Substitutions in a minibinder against a Pseudomonas DUF7673 domain-containing protein

Target sequence, possibly one domain of the protein: MTFSRLKSDDFLGAGCGEVSAGVDDNMTWALRTLIITAIEEGPHSEAAACFLLAWYDADTHGGFSLQQLWSMDDKLLSAVRLVFHWLGERKVRPEDLGLELAFKIIGRRQTP

Starting binder: MAKKKKGKKSKKEKKKEKIEALLEILTELIEKYKNNSGVSKKFLERMIESLLEAINEIAKDMQ

A model of the two together, with the target as the first chain:
Amino acid sequence: MTFSRLKSDDFLGAGCGEVSAGVDDNMTWALRTLIITAIEEGPHSEAAACFLLAWYDADTHGGFSLQQLWSMDDKLLSAVRLVFHWLGERKVRPEDLGLELAFKIIGRRQTP
Amino acid sequence: MAKKKKGKKSKKEKKKEKIEALLEILTELIEKYKNNSGVSKKFLERMIESLLEAINEIAKDMQ
Repeated sequence: MTFSRLKSDDFLGAGCGEVSAGVDDNMTWALRTLIITAIEEGPHSEAAACFLLAWYDADTHGGFSLQQLWSMDDKLLSAVRLVFHWLGERKVRPEDLGLELAFKIIGRRQTP
Repeated sequence: MAKKKKGKKSKKEKKKEKIEALLEILTELIEKYKNNSGVSKKFLERMIESLLEAINEIAKDMQ
């Protein structure tokens, strides 16, 4: 049996039949893009992880070097711009978005 | 059978590990959605849908 397509209503019940308009779709897309990239073992994973982890806990993981932007493709750069802009407007932590486990997983995968 | 190596991972094995990490994240987001965690339900719905889409794309490529 191969992996069948998973749907949100398989996990959230009948009350999730429609995505609500007006959610910040750009921020959601940006965070998804960065998290997926950071979990990959690809050429961009370190830069994505460093960016996210500097937001989450720079004391533990270090800051983000601006030269790492040079290793990013256009898609990843767009995601970084959106998150950076949003963080300049609001004091929001990954924990406030429910993402603390995602960021802990990213931190563990980036530890040499 | 998946090819497992002592020092080198196959492309399929890397994709499986990525799916496992994403499923772990997804499970927690679904828990927060169900448990009225104080996190925006609209944001959680969008993130859950987006991560499911990513998992489905990776799983499709594992055939």

All structures and effects on binding described here are computed predictions, and none has been tested by experiment.

1. K14R/E28D changes two positions in the binder's first helix. Lys14 grazes target Glu41, while Glu28 lies against target Leu101, near the like charge of Glu100. The modelled interface improves, and this becomes the best design so far. Arg14 still only grazes Glu41. Asp28 keeps the Leu101 contact without crowding Glu100, so the shorter side chain may ease repulsion, although its effect is not isolated.

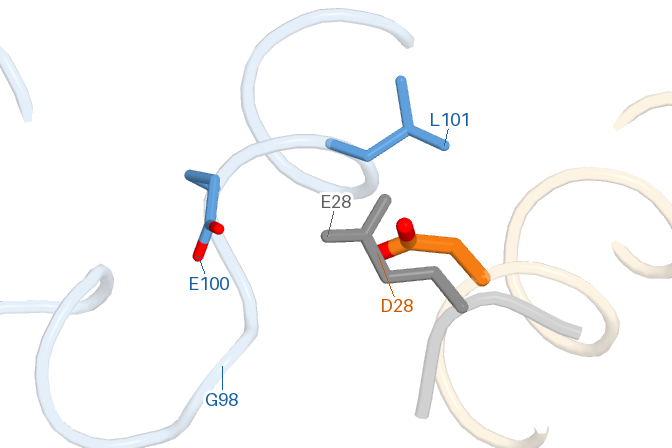
E28D beside target Gly98, Glu100 and Leu101, with the old side chain gray, the new one orange and target residues blue. The close-ups each come from a single predicted structure, whose polar contacts are dashed; the discussion ignores those that don't recur across predictions.

2. K18R/S50E replaces Lys18, which rests on target Ile39 and Glu40, and Ser50, which meets target Arg32 from the second helix. The variant ranks about level with the best design so far and is set aside. In a shifted pose, Arg18 also reaches Glu41, Glu50 forms a salt bridge with Arg32, and binder Arg14 forms one with Glu41. Added charge pairs need not bring a net gain.

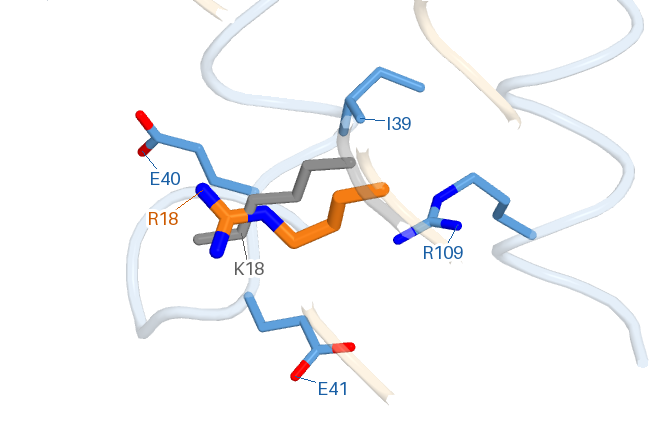
K18R with target Ile39, Glu40, Glu41 and Arg109.

3. K42N/A59E alters two second-helix residues that have no lasting contact with the target. The ranking is essentially unchanged, and neither substitution is kept. The new residues also stay clear of the target, which probably explains the indifference.

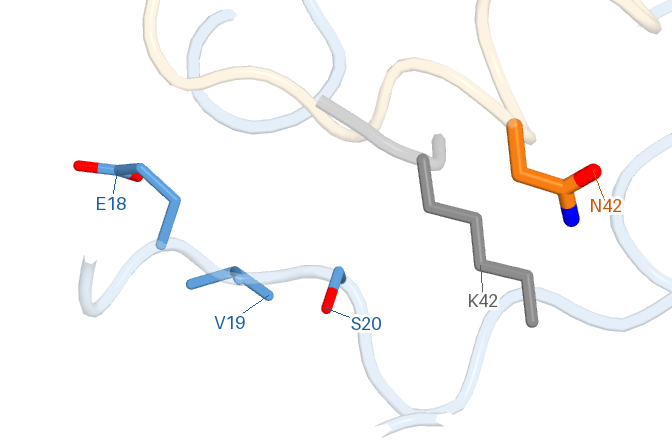
K42N with target Glu18, Val19 and Ser20.

4. L52E/N56R puts charges on the second helix, where neither Leu52 nor Asn56 steadily touches the target. The modelled interface holds level, so the best design so far stands. Neither new charge finds a partner on the target.

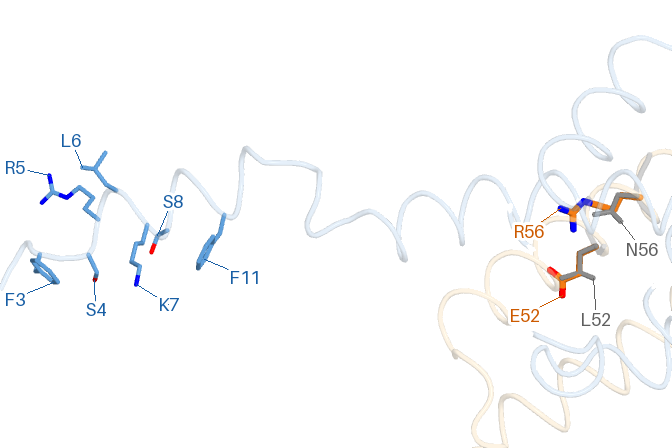
L52E/N56R with target Phe3, Ser4, Arg5, Leu6, Lys7, Ser8 and Phe11.

5. In I30A/K32R, both on the first helix, Ile30 lies outside the interface, while Lys32 touches target Gly98 and forms a salt bridge with Glu100. The variant ranks about the same and is not retained. Ala30 makes no steady contact. Arg32 of the binder stays against Gly98 and trades the salt bridge for a hydrogen bond to the Gly98 backbone, apparently an even exchange.

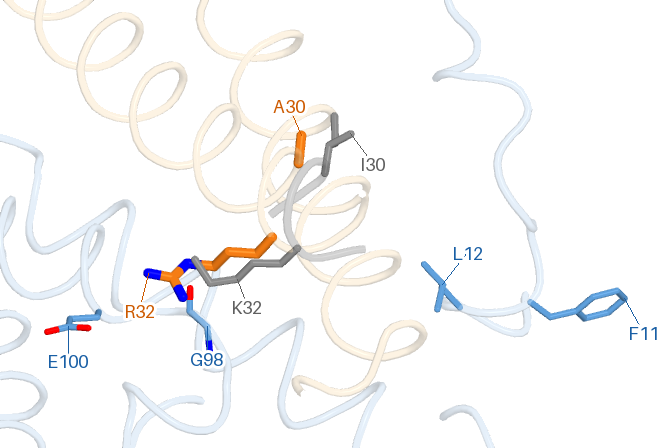
I30A/K32R with target Phe11, Leu12, Gly98 and Glu100.

6. E24Y/M47Y places a tyrosine in each helix. Glu24 lies against target Ile105, and Met47 against target Thr28 and Arg32. The variant ranks far worse and is discarded. It cannot be placed reliably on the target, so its contacts are unknown. A rigid ring may fit poorly where flexible methionine sat, but either substitution could be responsible.

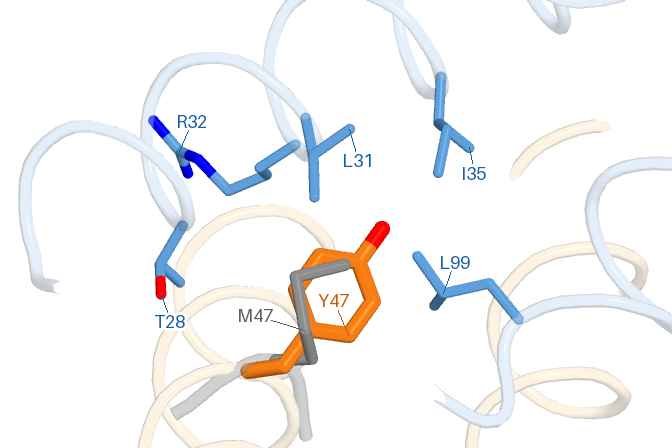
M47Y with target Thr28, Leu31, Arg32, Ile35 and Leu99.

7. D28R/L52I reverses the charge of Asp28, which touches target Leu101, and reshapes Leu52, which has no steady partner. There is no appreciable change in rank, and the pair is dropped. Arg28 keeps the Leu101 contact, suggesting that a negative charge is not essential here. Ile52 meets target Leu6, Lys7, Ser8 and Phe11, while binder Val39 loses target Leu97.

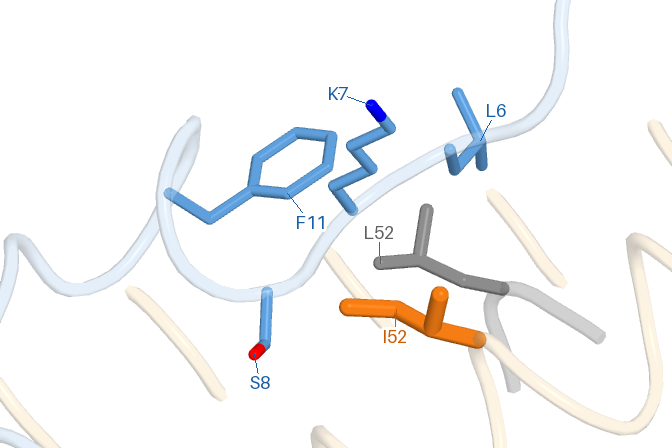
L52I with target Leu6, Lys7, Ser8 and Phe11.

8. E24R/K32A changes Glu24, the neighbor of target Ile105, and removes the lysine that reaches target Gly98 and Glu100. The modelled interface deteriorates sharply, and the variant is rejected. No dependable bound arrangement emerges. Arginine may suit the nonpolar Ile105 surface poorly, or alanine may be too short to reach Gly98; the two possibilities cannot be separated.

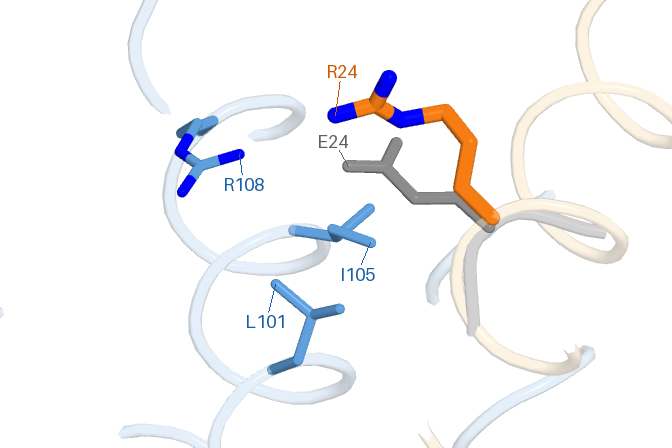
E24R with target Leu101, Ile105 and Arg108, the variant superimposed on the earlier design's pose.

9. A21S/S40K replaces first-helix Ala21, which touches target Ile39, and Ser40 in the loop between the helices, which touches target Ser20. The result is a near tie, and the best design so far remains. The pose shifts, with Ser21 keeping Ile39 and hydrogen bonding to target Arg109. Lys40 meets target Leu97 as binder Val39 loses it, so gains and losses may cancel.

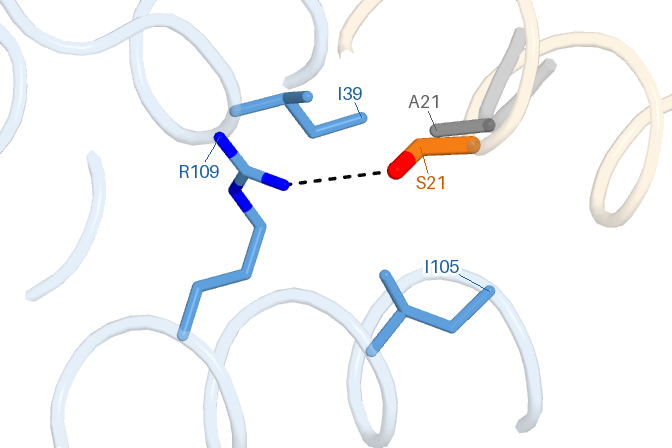
A21S with target Ile39, Ile105 and Arg109.

10. D28E/L51G lengthens Asp28, beside target Leu101, and strips away the second-helix side chain of Leu51, which rests on target Ile36. This variant ranks much worse and is not kept. Its position on the target is uncertain. Glycine removes nonpolar surface and tends to destabilize helices, but the return to Glu28 may also be costly.

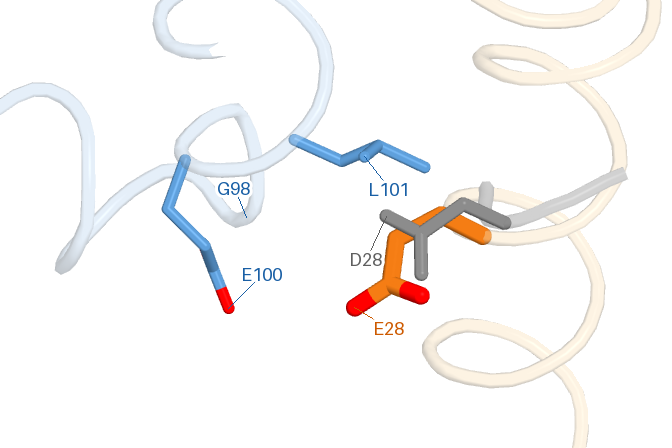
D28E with target Gly98, Glu100 and Leu101.

11. M1S/E17D/L22F/E24L changes the free N-terminal residue and three first-helix positions. Glu17 sits near the like charge of target Glu41, Leu22 touches Ile39, and Glu24 touches Ile105. The variant ranks better, and all four substitutions carry forward. Ser1 stays free, while Asp17 leaves Glu41 and brushes target Arg109. Phe22 spans Ile36 and Ile39, and Leu24 gives Ile105 a nonpolar partner. Elsewhere, binder Lys42 pairs with target Asp25, and binder Ala21 loses Ile39. Better hydrophobic coverage and less repulsion are plausible causes, though no single substitution can be credited.

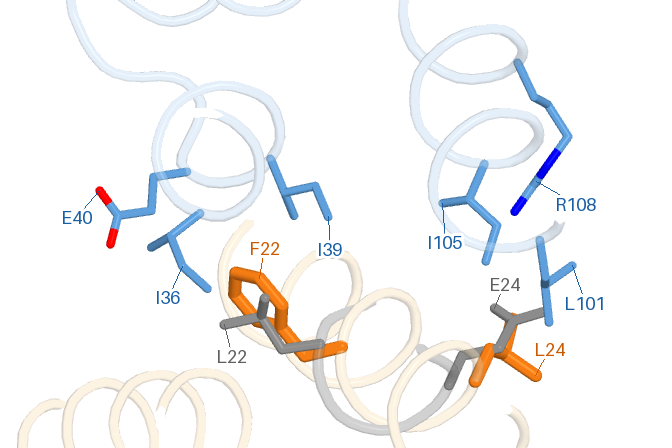
L22F/E24L with target Ile36, Ile39, Glu40, Leu101, Ile105 and Arg108.

12. K4R/D28E combines a change at Lys4, in the N-terminal tail and free of the target, with one at Asp28, against target Leu101. The modelled interface deteriorates greatly, and both are discarded. Arg4 makes no steady contact. Glu28 keeps Leu101 and even hydrogen bonds to its backbone, while binder Arg46 approaches the like charge of target Arg32. These contacts do not readily explain so large a loss, but both returns to Glu28 now accompany steep declines.

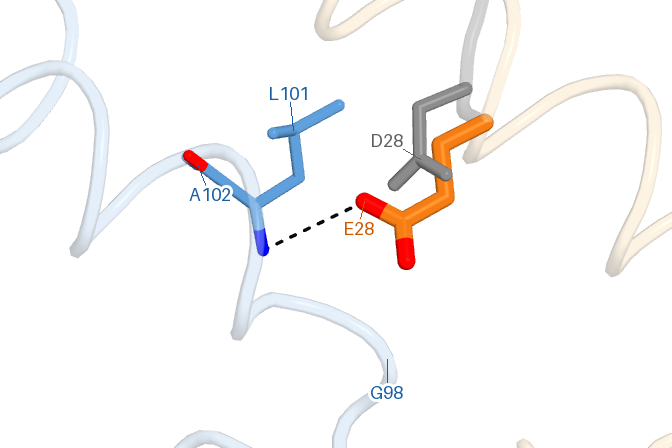
D28E with target Gly98, Leu101 and Ala102.

13. K18R/L51H replaces Lys18, which touches target Ile39 and Glu40 and hydrogen bonds to the Glu40 backbone, and Leu51, which by now has no steady contact. The modelled interface improves, giving a new best design so far. The pose shifts: Arg18 adds Glu41, binder Arg14 settles against that same residue, and His51 meets target Ile36. Binder Arg46 gains a backbone hydrogen bond with target Arg32 despite their like charges, and binder Lys32 loses its salt bridge to Glu100. Since K18R brought no gain alongside S50E, the benefit may depend on His51 or on the changed surroundings.

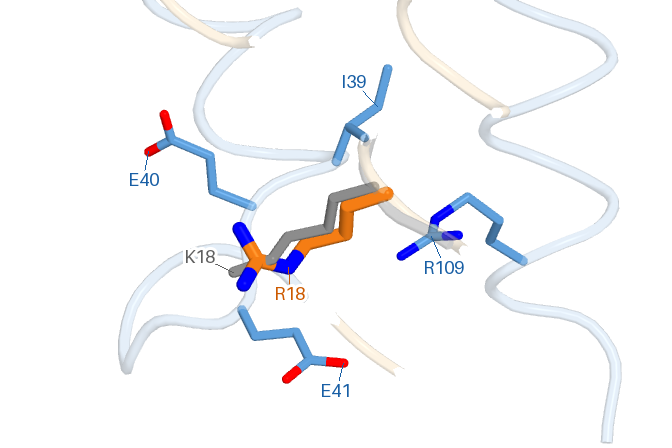
K18R with target Ile39, Glu40, Glu41 and Arg109.

14. In K6R/S50E, the tail residue Lys6 has no steady partner, whereas Ser50 hydrogen bonds to target Arg32 and touches Ile36. The variant ranks worse and is left behind. Arg6 skims target Pro112. Glu50 forms a salt bridge with Arg32 but gives up Ile36, as does binder His51. In the shifted pose, binder Arg46 leaves Arg32 for target Asp25. The larger glutamate may disturb a close fit that is worth more than its salt bridge.

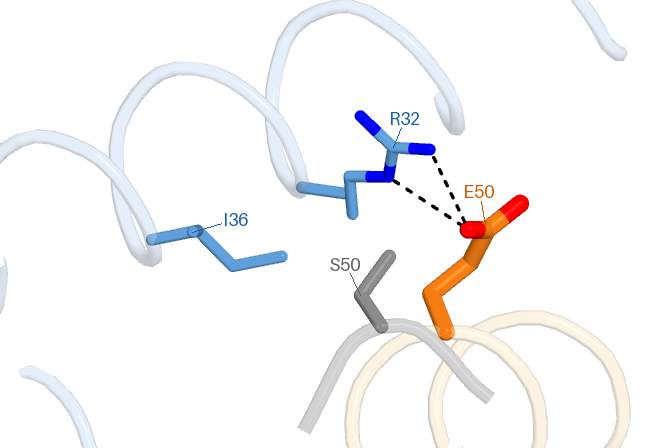
S50E with target Arg32 and Ile36.

15. S40D/E57R changes Ser40 in the connecting loop and Glu57 late in the second helix, neither now in steady contact with the target. The variant ranks better and becomes the best design so far. Asp40 hydrogen bonds to the backbone of target Val23, and Arg57 forms a salt bridge with target Glu40. These contacts probably help secure opposite ends of the interface, though their separate contributions are unknown.

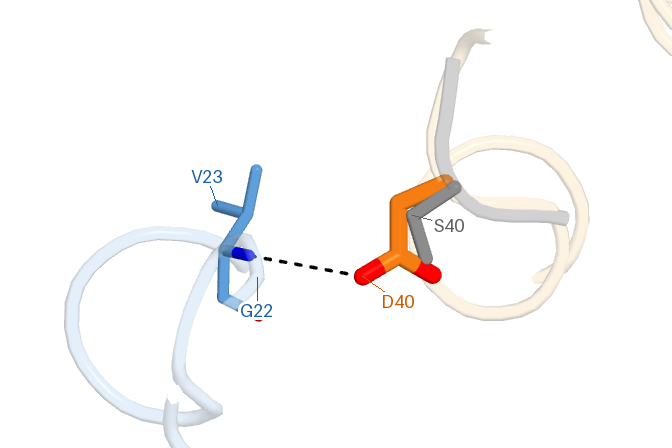
S40D with target Gly22 and Val23.

16. K3A/K6R alters two tail lysines that have no lasting target contact. The ranking hardly moves, and neither is adopted. Ala3 remains free and Arg6 only grazes target Glu41. That K6R is tolerated here points toward S50E as the likelier cause of the decline in variant 14.

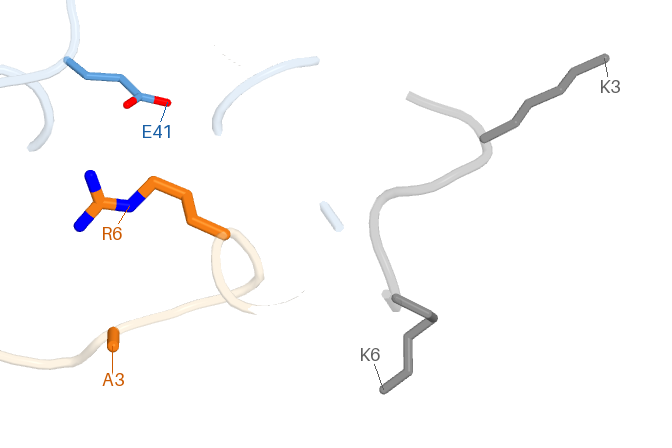
K3A/K6R with target Glu41, the old binder superimposed on the new pose.

The best design overall is variant 15, which ranks far better than the start and has a confidently predicted interface. It carries M1S/K14R/E17D/K18R/L22F/E24L/E28D/S40D/L51H/E57R.

Final binder: SAKKKKGKKSKKERKKDRIEAFLLILTDLIEKYKNNSGVDKKFLERMIESHLEAINRIAKDMQ

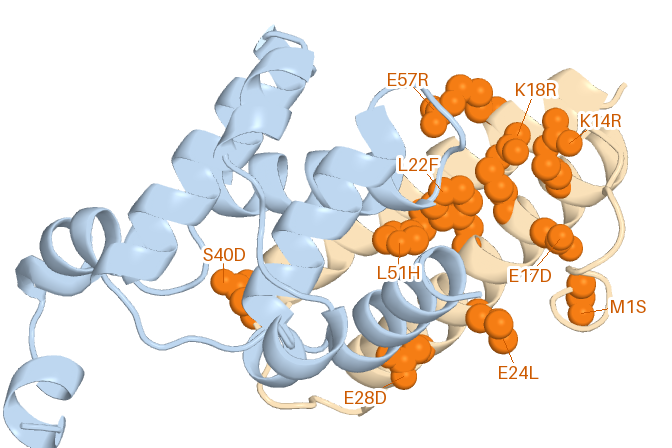
The final complex, with the target pale blue, the binder pale orange and side chains that differ from the start as orange spheres.

The predictions favor a binder that covers this target's nonpolar helical surface. On the first helix, Phe22 covers target Ile36 and Ile39, while Leu24 and Ile25 meet Ile105. From the loop and second helix, Val39, Phe43 and Met47 together cover target Leu31, Ile35, Leu97 and Leu99, and His51 and Ala54 flank Ile36. Several of these positions were never varied, so their importance is inferred from contacts alone.

Around that core, the models favor arginines at binder positions 14, 18 and 57, facing target Glu40 and Glu41. They also favor a short aspartate at 28 beside target Leu101, a long basic side chain at 32 reaching Gly98, and a hydrogen bond acceptor at 40 for the Val23 backbone. A small serine suits position 50, leaving binder Glu49 to pair with target Arg32.

The predictions argue against glutamate at binder position 28 and, less strongly, at 50. Tyrosine or arginine at 24, tyrosine at 47, alanine at 32 and glycine at 51 also warrant caution, though each appears only alongside another substitution. Changes that leave a residue away from the target offer little predicted benefit, and a new salt bridge is best judged together with the packing it displaces.